# Reading a minibinder interface, mutation by mutation

The target is a pyruvate/ketoisovalerate oxidoreductase catalytic domain-containing protein from Planctomycetota, and the binder is a 63-residue minibinder.

Target sequence: MDERMIFSGFGGQGLMTLGKFTAELLMHDHEVTYFPSYGTEVRGGTAYCHVCVSDRPIASPVVEEATTLVVMNQMSYERFAPVVAADGLVLSNAGMVEPTGAHGTARLLEIDASGLANGLGDVRVANMIMLGALARLKGLAAEKDLILLIEKKLGTDPGKREILDLNRQALKVGAAEADRVAPDGA

Starting binder sequence: NTEEPLIIRRNKDSPDPALWKTLTVRVYDFDDDTGEATLVTEEIIPADNEPGIDAVFKKYFDV

Structure prediction before any mutation:
Amino acid sequence: MDERMIFSGFGGQGLMTLGKFTAELLMHDHEVTYFPSYGTEVRGGTAYCHVCVSDRPIASPVVEEATTLVVMNQMSYERFAPVVAADGLVLSNAGMVEPTGAHGTARLLEIDASGLANGLGDVRVANMIMLGALARLKGLAAEKDLILLIEKKLGTDPGKREILDLNRQALKVGAAEADRVAPDGA
Amino acid sequence: NTEEPLIIRRNKDSPDPALWKTLTVRVYDFDDDTGEATLVTEEIIPADNEPGIDAVFKKYFDV
Repeated sequence: MDERMIFSGFGGQGLMTLGKFTAELLMHDHEVTYFPSYGTEVRGGTAYCHVCVSDRPIASPVVEEATTLVVMNQMSYERFAPVVAADGLVLSNAGMVEPTGAHGTARLLEIDASGLANGLGDVRVANMIMLGALARLKGLAAEKDLILLIEKKLGTDPGKREILDLNRQALKVGAAEADRVAPDGA
Repeated sequence: NTEEPLIIRRNKDSPDPALWKTLTVRVYDFDDDTGEATLVTEEIIPADNEPGIDAVFKKYFDV
């Protein structure tokens, strides 16, 4: 496995959590890096992080050429689409991102993650829809391993059973949507 | 100073068998202007110690 991933969106869309969970999903089998940005974009718009995953030692946590880009808003797409590899993947939040070709020859897949999360009853699980989709598209982990991760992170609070159930549903909805938009895979 | 990369390296290929079920977790303070990284912490954590790994994430990254 050799992935150089960028996750970006509005502050509050859970992109840092998405990156953290991706790293934690893969850290037992691979070397991983997690490099969030808390710059002025976080305070006024864009939150982003870099996640690298490799079967070899990672020399730098900085992503200069992304194998995978997940973008939740237009500003993130415009900022990071130019750094995606020619054979890379862009996963965009449909309706919130208008593609302009800045991603070049990289594959663009559009998932209405915010709309699907809102249909589940909480737009805050859009990040888990994207995680479920990404893991399916890239073969990062089996769905059951994603669910076990979420149970470990959220399942210790009895008052949060409904939120845990929503996050489980979001992971499954994301995987199903990935199959719909890319039936032959990424 | 909010740019603190984390590296997690599995130790299953270590020449020391005592480390095979552990992870090395490093957190750096990264200076974007110079490209220099200064080690903030280095811990060897049992690979099954999820609370210990979470504590590093929570301490340095508001997640």

All structures and binding outcomes described here come from computational prediction, not from measurement.

The site centres on a target strand running from Glu31 to Pro36. The binder's first strand pairs with it, Leu6 and Ile8 making backbone hydrogen bonds to target Tyr34 and Val32. On one side, the binder's helix lies against a target helix bearing Met16, Lys20, Glu24 and Met27, with target Lys153 nearby. On the other, target Phe35 and Pro61 offer a nonpolar patch.

Each step mutates the running best, which at first is the starting design.

## The binder's C-terminus and the target loop at His28

Step 1 changes the binder's helix and tail. Introduce I53M, D62I and V63F together, and what you get is a decline in predicted binding. Beforehand, binder Ile53 rests on target Met27, Asp62 grazes target Tyr38, and Val63 sits against target Met16 and Lys20. The mutant cannot be placed reliably on the target, so there are no new contacts to compare, and no single mutation can be blamed. The starting design stays.

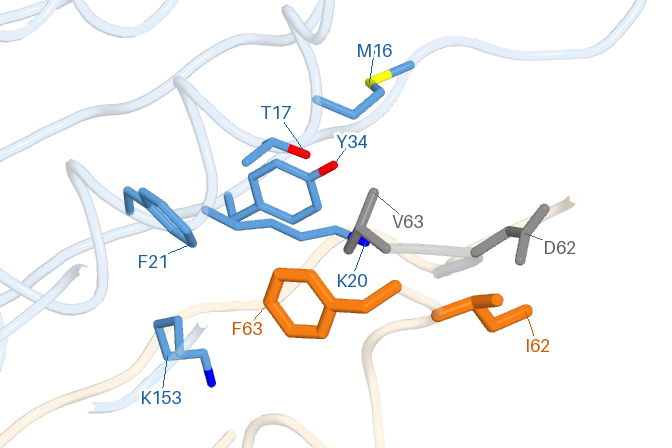
V63F and D62I, with old side chains in gray, new ones in orange, and target residues including Met16, Lys20, Phe21 and Tyr34 in blue. Throughout, dashed lines are the polar contacts of just the one model drawn; the text goes by what most predictions agree on, which may be fewer bonds.

In step 2, when R10P is introduced into the running best, predicted binding improves greatly. Binder Arg10, at the end of the first strand, only brushes target Met27, His28 and Asp29. Proline settles against the target loop of His28, Asp29 and His30. Binder Ile7, Lys12 and Phe30 also gain contacts with target Glu31, Asp29 and Val62 respectively, while binder Glu3 leaves target Phe35. A compact nonpolar residue probably fits this loop better than a long, flexible, charged one. R10P is carried forward.

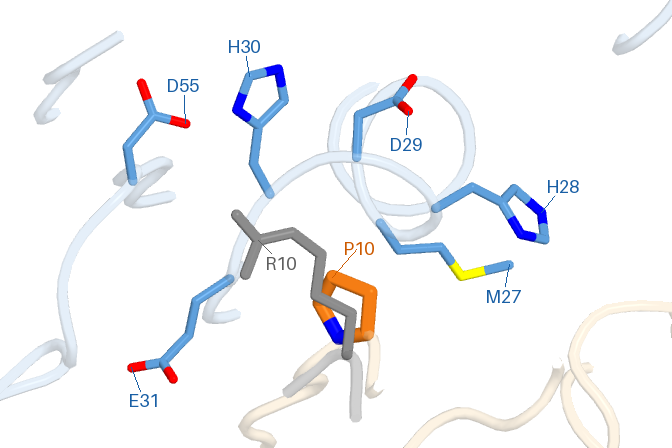
R10P beside target Met27, His28, Asp29, His30 and Glu31.

Step 3 concerns V63K, at the binder's last residue: predicted binding worsens. Valine lies against target Lys20 and hydrogen-bonds to it through the backbone, whereas lysine keeps no lasting contact with the target. Binder Glu3 regains target Phe35, but binder Leu6 loses its packing against target Tyr34. A plausible reading is that a positive side chain is unwelcome beside target Lys20 and turns toward solvent. Val63 is retained.

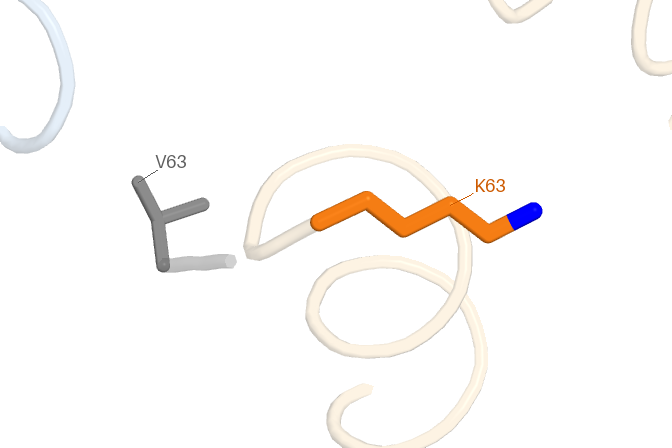
V63K, with the old binder laid onto the new pose and no target residue close enough to draw.

## The paired strands and target Met27

For step 4, introduce I8Y and the result is a large fall in predicted binding. Like isoleucine, tyrosine in the binder's first strand touches target Met27 and Val32 and keeps the backbone hydrogen bond to Val32. Binder Phe57 even gains a contact with target Met27, so the contacts do not explain the loss. Possibly the β-branched isoleucine fits a space that accommodates a large, hydroxyl-bearing ring poorly. Ile8 stays.

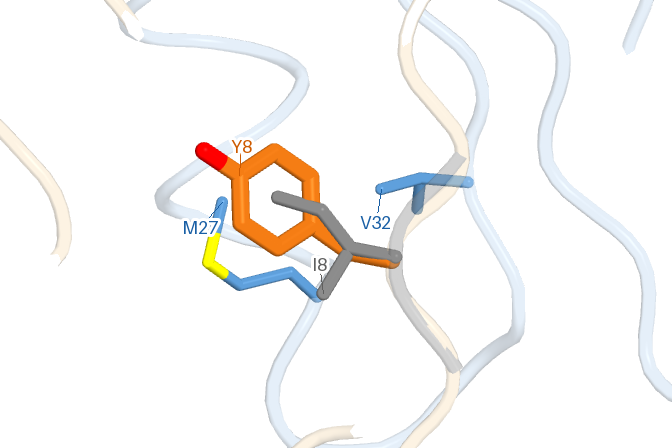
I8Y with target Met27 and Val32.

When L6E enters the same strand in step 5, modelled binding declines. Glutamate preserves the backbone hydrogen bond to target Tyr34 but lacks leucine's packing against that residue. Binder Phe61 also loses target Tyr34 and Pro36. New contacts, from binder Ile7 to target Ile58 and Pro61 and from binder Tyr28 to target Pro61, evidently do not compensate. Leucine seems to support a nonpolar cluster around the target tyrosine that a carboxylate disturbs, and it is kept.

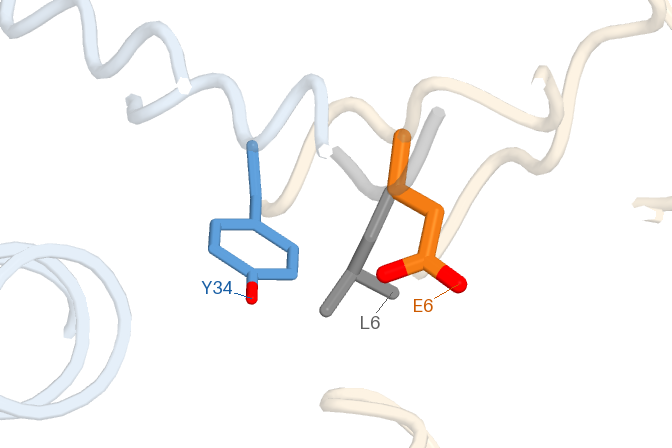
L6E with target Tyr34.

The mutation in step 6 is L23M, in the binder's second strand: computed binding worsens. Both side chains lie against target Met27 and His28, and the differences appear elsewhere. Binder Glu3 reaches target Tyr38 and binder Ile7 reaches target Ile58 and Ser60, while binder Leu6 stops packing against target Tyr34 and binder Glu50 loses its salt bridge to target Lys153. This suggests that even a conservative exchange can shift how the whole binder sits. Leu23 remains.

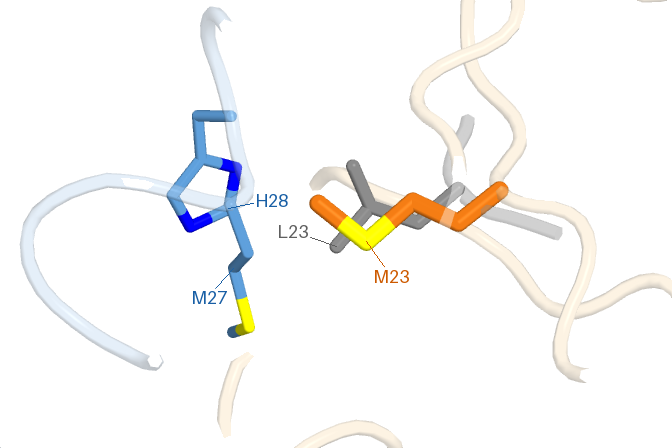
L23M with target Met27 and His28.

## The patch around target Phe35

Introduce P5A in step 7, and you get an improvement in predicted binding. Alanine, in the binder's first strand, touches target Phe35 and Pro61 just as proline does. Around it, binder Glu3 regains target Phe35, binder Phe30 reaches target Pro61, and the backbone of binder Ala47 hydrogen-bonds to target His28. Proline restricts backbone angles and has no amide hydrogen, so removing it may let the strand settle just before the pairing at binder Leu6. P5A joins R10P in the running best.

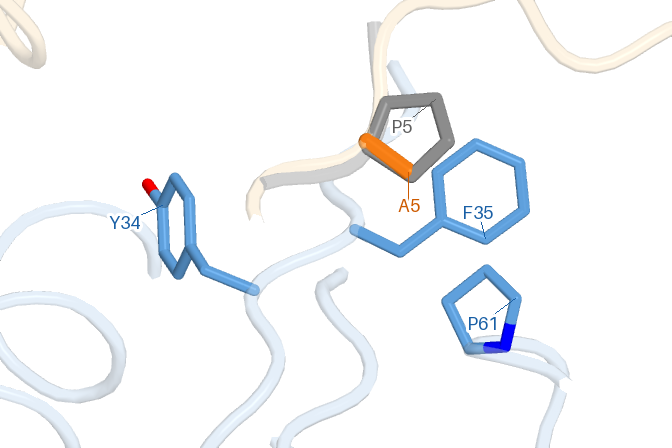
P5A with target Tyr34, Phe35 and Pro61.

When E3R, E4K and F30R are introduced together in step 8, predicted binding improves. Binder Arg3 keeps glutamate's contact with target Phe35, adds target Ser37, and hydrogen-bonds to the backbone of target Pro36. Binder residue 4 only skims target Tyr34 to Pro36, before and after. In the second strand, Arg30 covers target Phe35, Pro61 and Val62 as phenylalanine does, a reminder that arginine can pack as well as carry charge. The bond from binder Ala47 to target His28 is lost.

The new contacts of Arg3 are a tempting explanation, but the binder also becomes considerably more positive, and no mutation is tested alone. All three are carried forward.

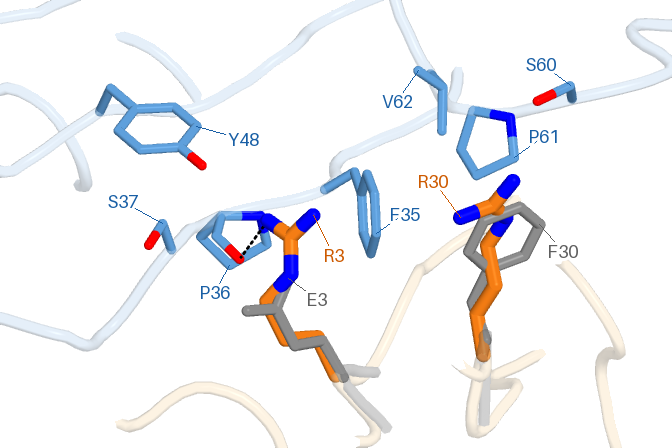
F30R and E3R among target residues including Phe35, Pro36, Ser37, Pro61 and Val62.

Step 9 takes up R30W: predicted binding holds about level. Tryptophan keeps arginine's contacts with target Phe35, Pro61 and Val62 and adds target Ser60. The patch may already be adequately covered, leaving little for a larger ring to gain. The running best keeps Arg30.

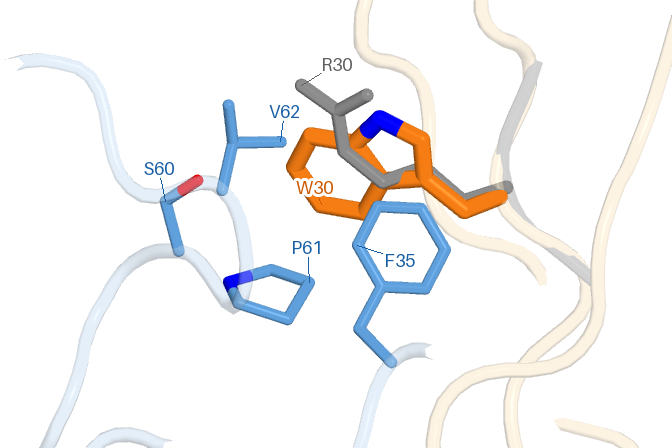
R30W with target Phe35, Ser60, Pro61 and Val62.

Introduce A5R, L6G and R30K in step 10, and what follows is a steep decline in modelled binding. Binder Arg5 still touches target Phe35 and Pro61. Gly6 keeps the backbone bond to target Tyr34 but has no side chain to lay against it, and Lys30 holds target Phe35 while giving up Pro61 and Val62. Binder Arg3 gains a hydrogen bond to target Tyr48, and binder Phe61 loses its backbone bond to target Tyr38.

The missing leucine echoes step 5, and glycine is a poor strand former, but the loss cannot be apportioned among the three mutations. None is kept.

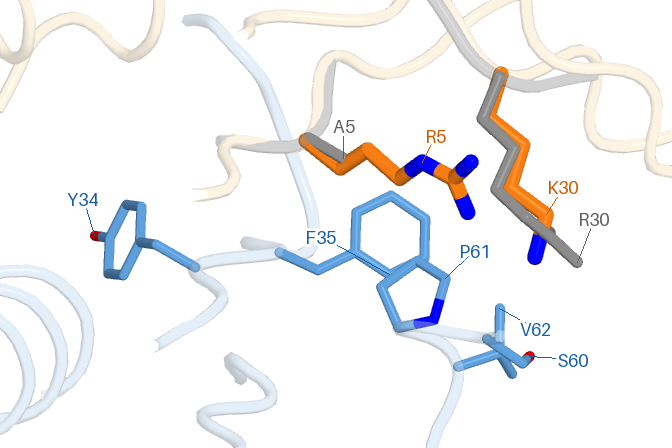
A5R and R30K with target Tyr34, Phe35, Ser60, Pro61 and Val62.

## The binder's helix and the flanks of the paired strands

When E50L is placed in the binder's helix in step 11, expected binding holds steady. Glutamate touches target Lys152 and forms a salt bridge with target Lys153, but it also sits near the like charge of target Glu24. Leucine instead nestles against target Glu24, Leu149, Lys152 and Lys153, while binder Phe61 loses its backbone bond to target Tyr38. Added packing and relief from repulsion may roughly cancel the lost polar interactions. Glu50 stays.

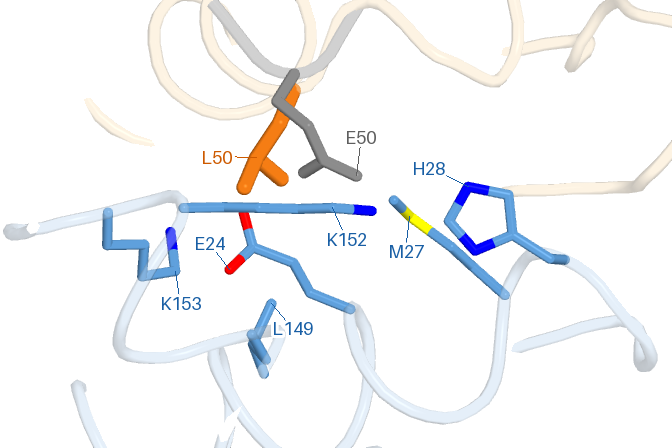
E50L among target residues including Glu24, Leu149, Lys152 and Lys153.

Step 12 concerns P10I: predicted binding is about the same. Isoleucine meets target His28, Asp29 and His30 as proline does, although binder Lys12 loses target Asp29. This refines step 2, because the gain there apparently does not require proline's ring. Another modest nonpolar side chain serves as well. Pro10 is retained.

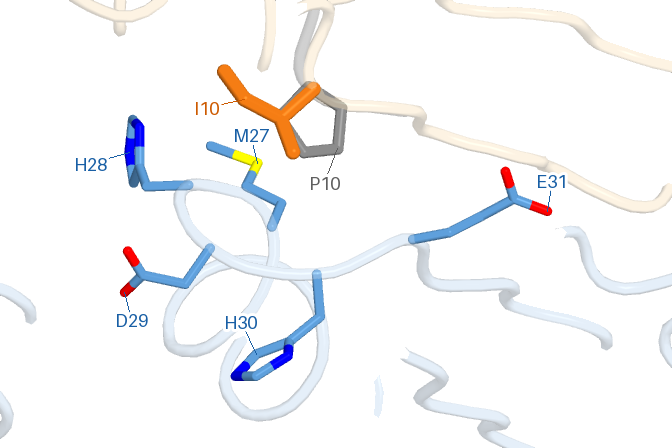
P10I beside target Met27, His28, Asp29, His30 and Glu31.

Introduce R30Y in step 13, and there is no real shift in computed binding. Tyrosine covers the same target residues as arginine: Phe35, Pro61 and Val62. Since arginine, tryptophan and tyrosine fare alike, a large side chain with a flat group seems sufficient here, and a positive charge appears unnecessary. Arg30 remains in the binder.

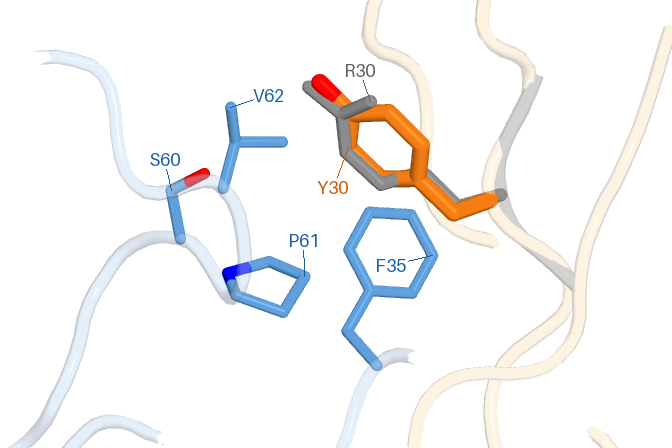
R30Y with target Phe35, Ser60, Pro61 and Val62.

When A5L is introduced in step 14, predicted binding is essentially unchanged. Leucine contacts target Phe35 and Pro61 as alanine does. Binder Ala47 recovers its backbone bond to target His28, while binder Arg9 and Arg30 lose packing against target Glu31 and Val62 respectively. With small and larger side chains performing alike, the gain in step 7 more likely reflects the removal of proline than a need for small size. Ala5 is kept.

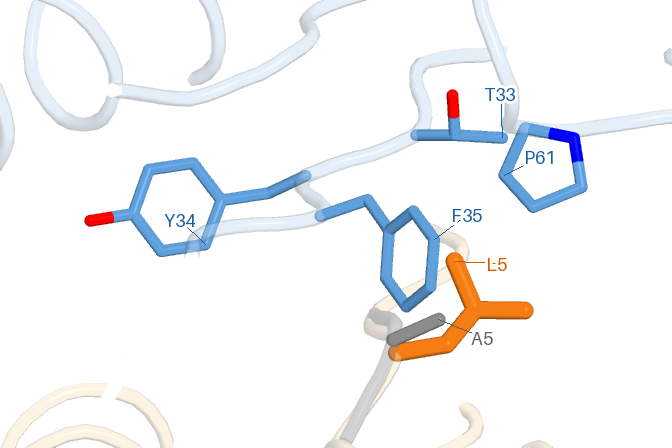
A5L with target Thr33, Tyr34, Phe35 and Pro61.

The mutation in step 15 is K59R, in the binder's helix: modelled binding holds. Neither lysine nor arginine makes a persistent contact with the target, and the charge is conserved, so the interface presumably has little to respond to. Lys59 stays.

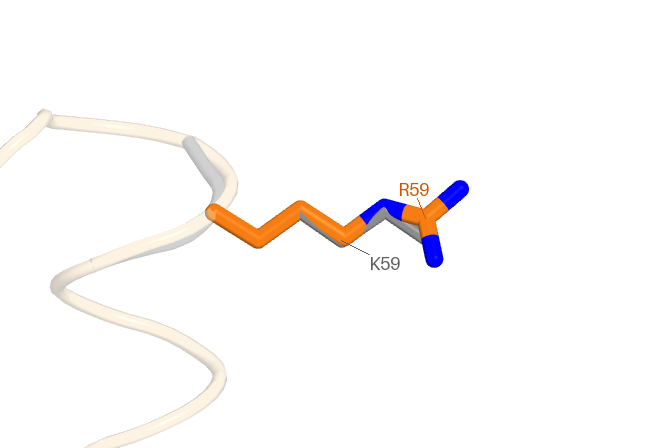
K59R, with no target residue near enough to be shown.

## The overall best design

The best design is the one from step 8, carrying E3R, E4K, P5A, R10P and F30R. It is predicted to bind far better than the starting design, and its interface is modelled with confidence.

Final binder sequence: NTRKALIIRPNKDSPDPALWKTLTVRVYDRDDDTGEATLVTEEIIPADNEPGIDAVFKKYFDV

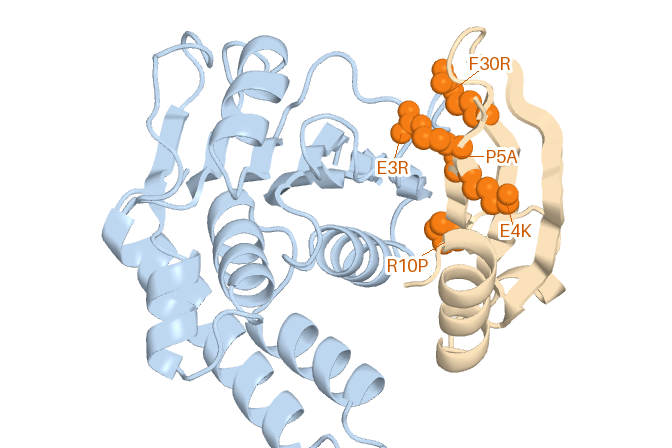
The whole final complex, with the target in pale blue, the binder in pale orange, and the side chains that differ from the start as orange spheres.

## What this target wants from a binder

The predictions favor a binder strand paired with target Val32 and Tyr34, with leucine at binder position 6 and isoleucine at 8. Backbone pairing alone appears insufficient, since it survives in variants that fare much worse. At the ends of this stretch, they favor alanine or leucine over proline at position 5, and proline or isoleucine over arginine at position 10, against the target's His28 loop.

Over target Phe35, Pro61 and Val62, arginine, tyrosine and tryptophan all suit binder position 30. Binder Arg3 and Lys4 are favored as part of a set with Arg30, their separate contributions unknown.

On the helical side, the best model places binder Leu23 and Ile53 on target Met27, binder Phe57 and Phe61 around target Tyr34, and binder Val63 against target Met16 and Lys20. Binder Asp54 forms salt bridges with target Lys20 and Lys153. Of these binder residues, only Leu23 and Val63 are tested singly. Position 50 accepts glutamate or leucine, and position 59 lysine or arginine.

The predictions argue against glutamate at binder position 6, and probably glycine too, as well as tyrosine at 8, methionine at 23 and lysine at 63.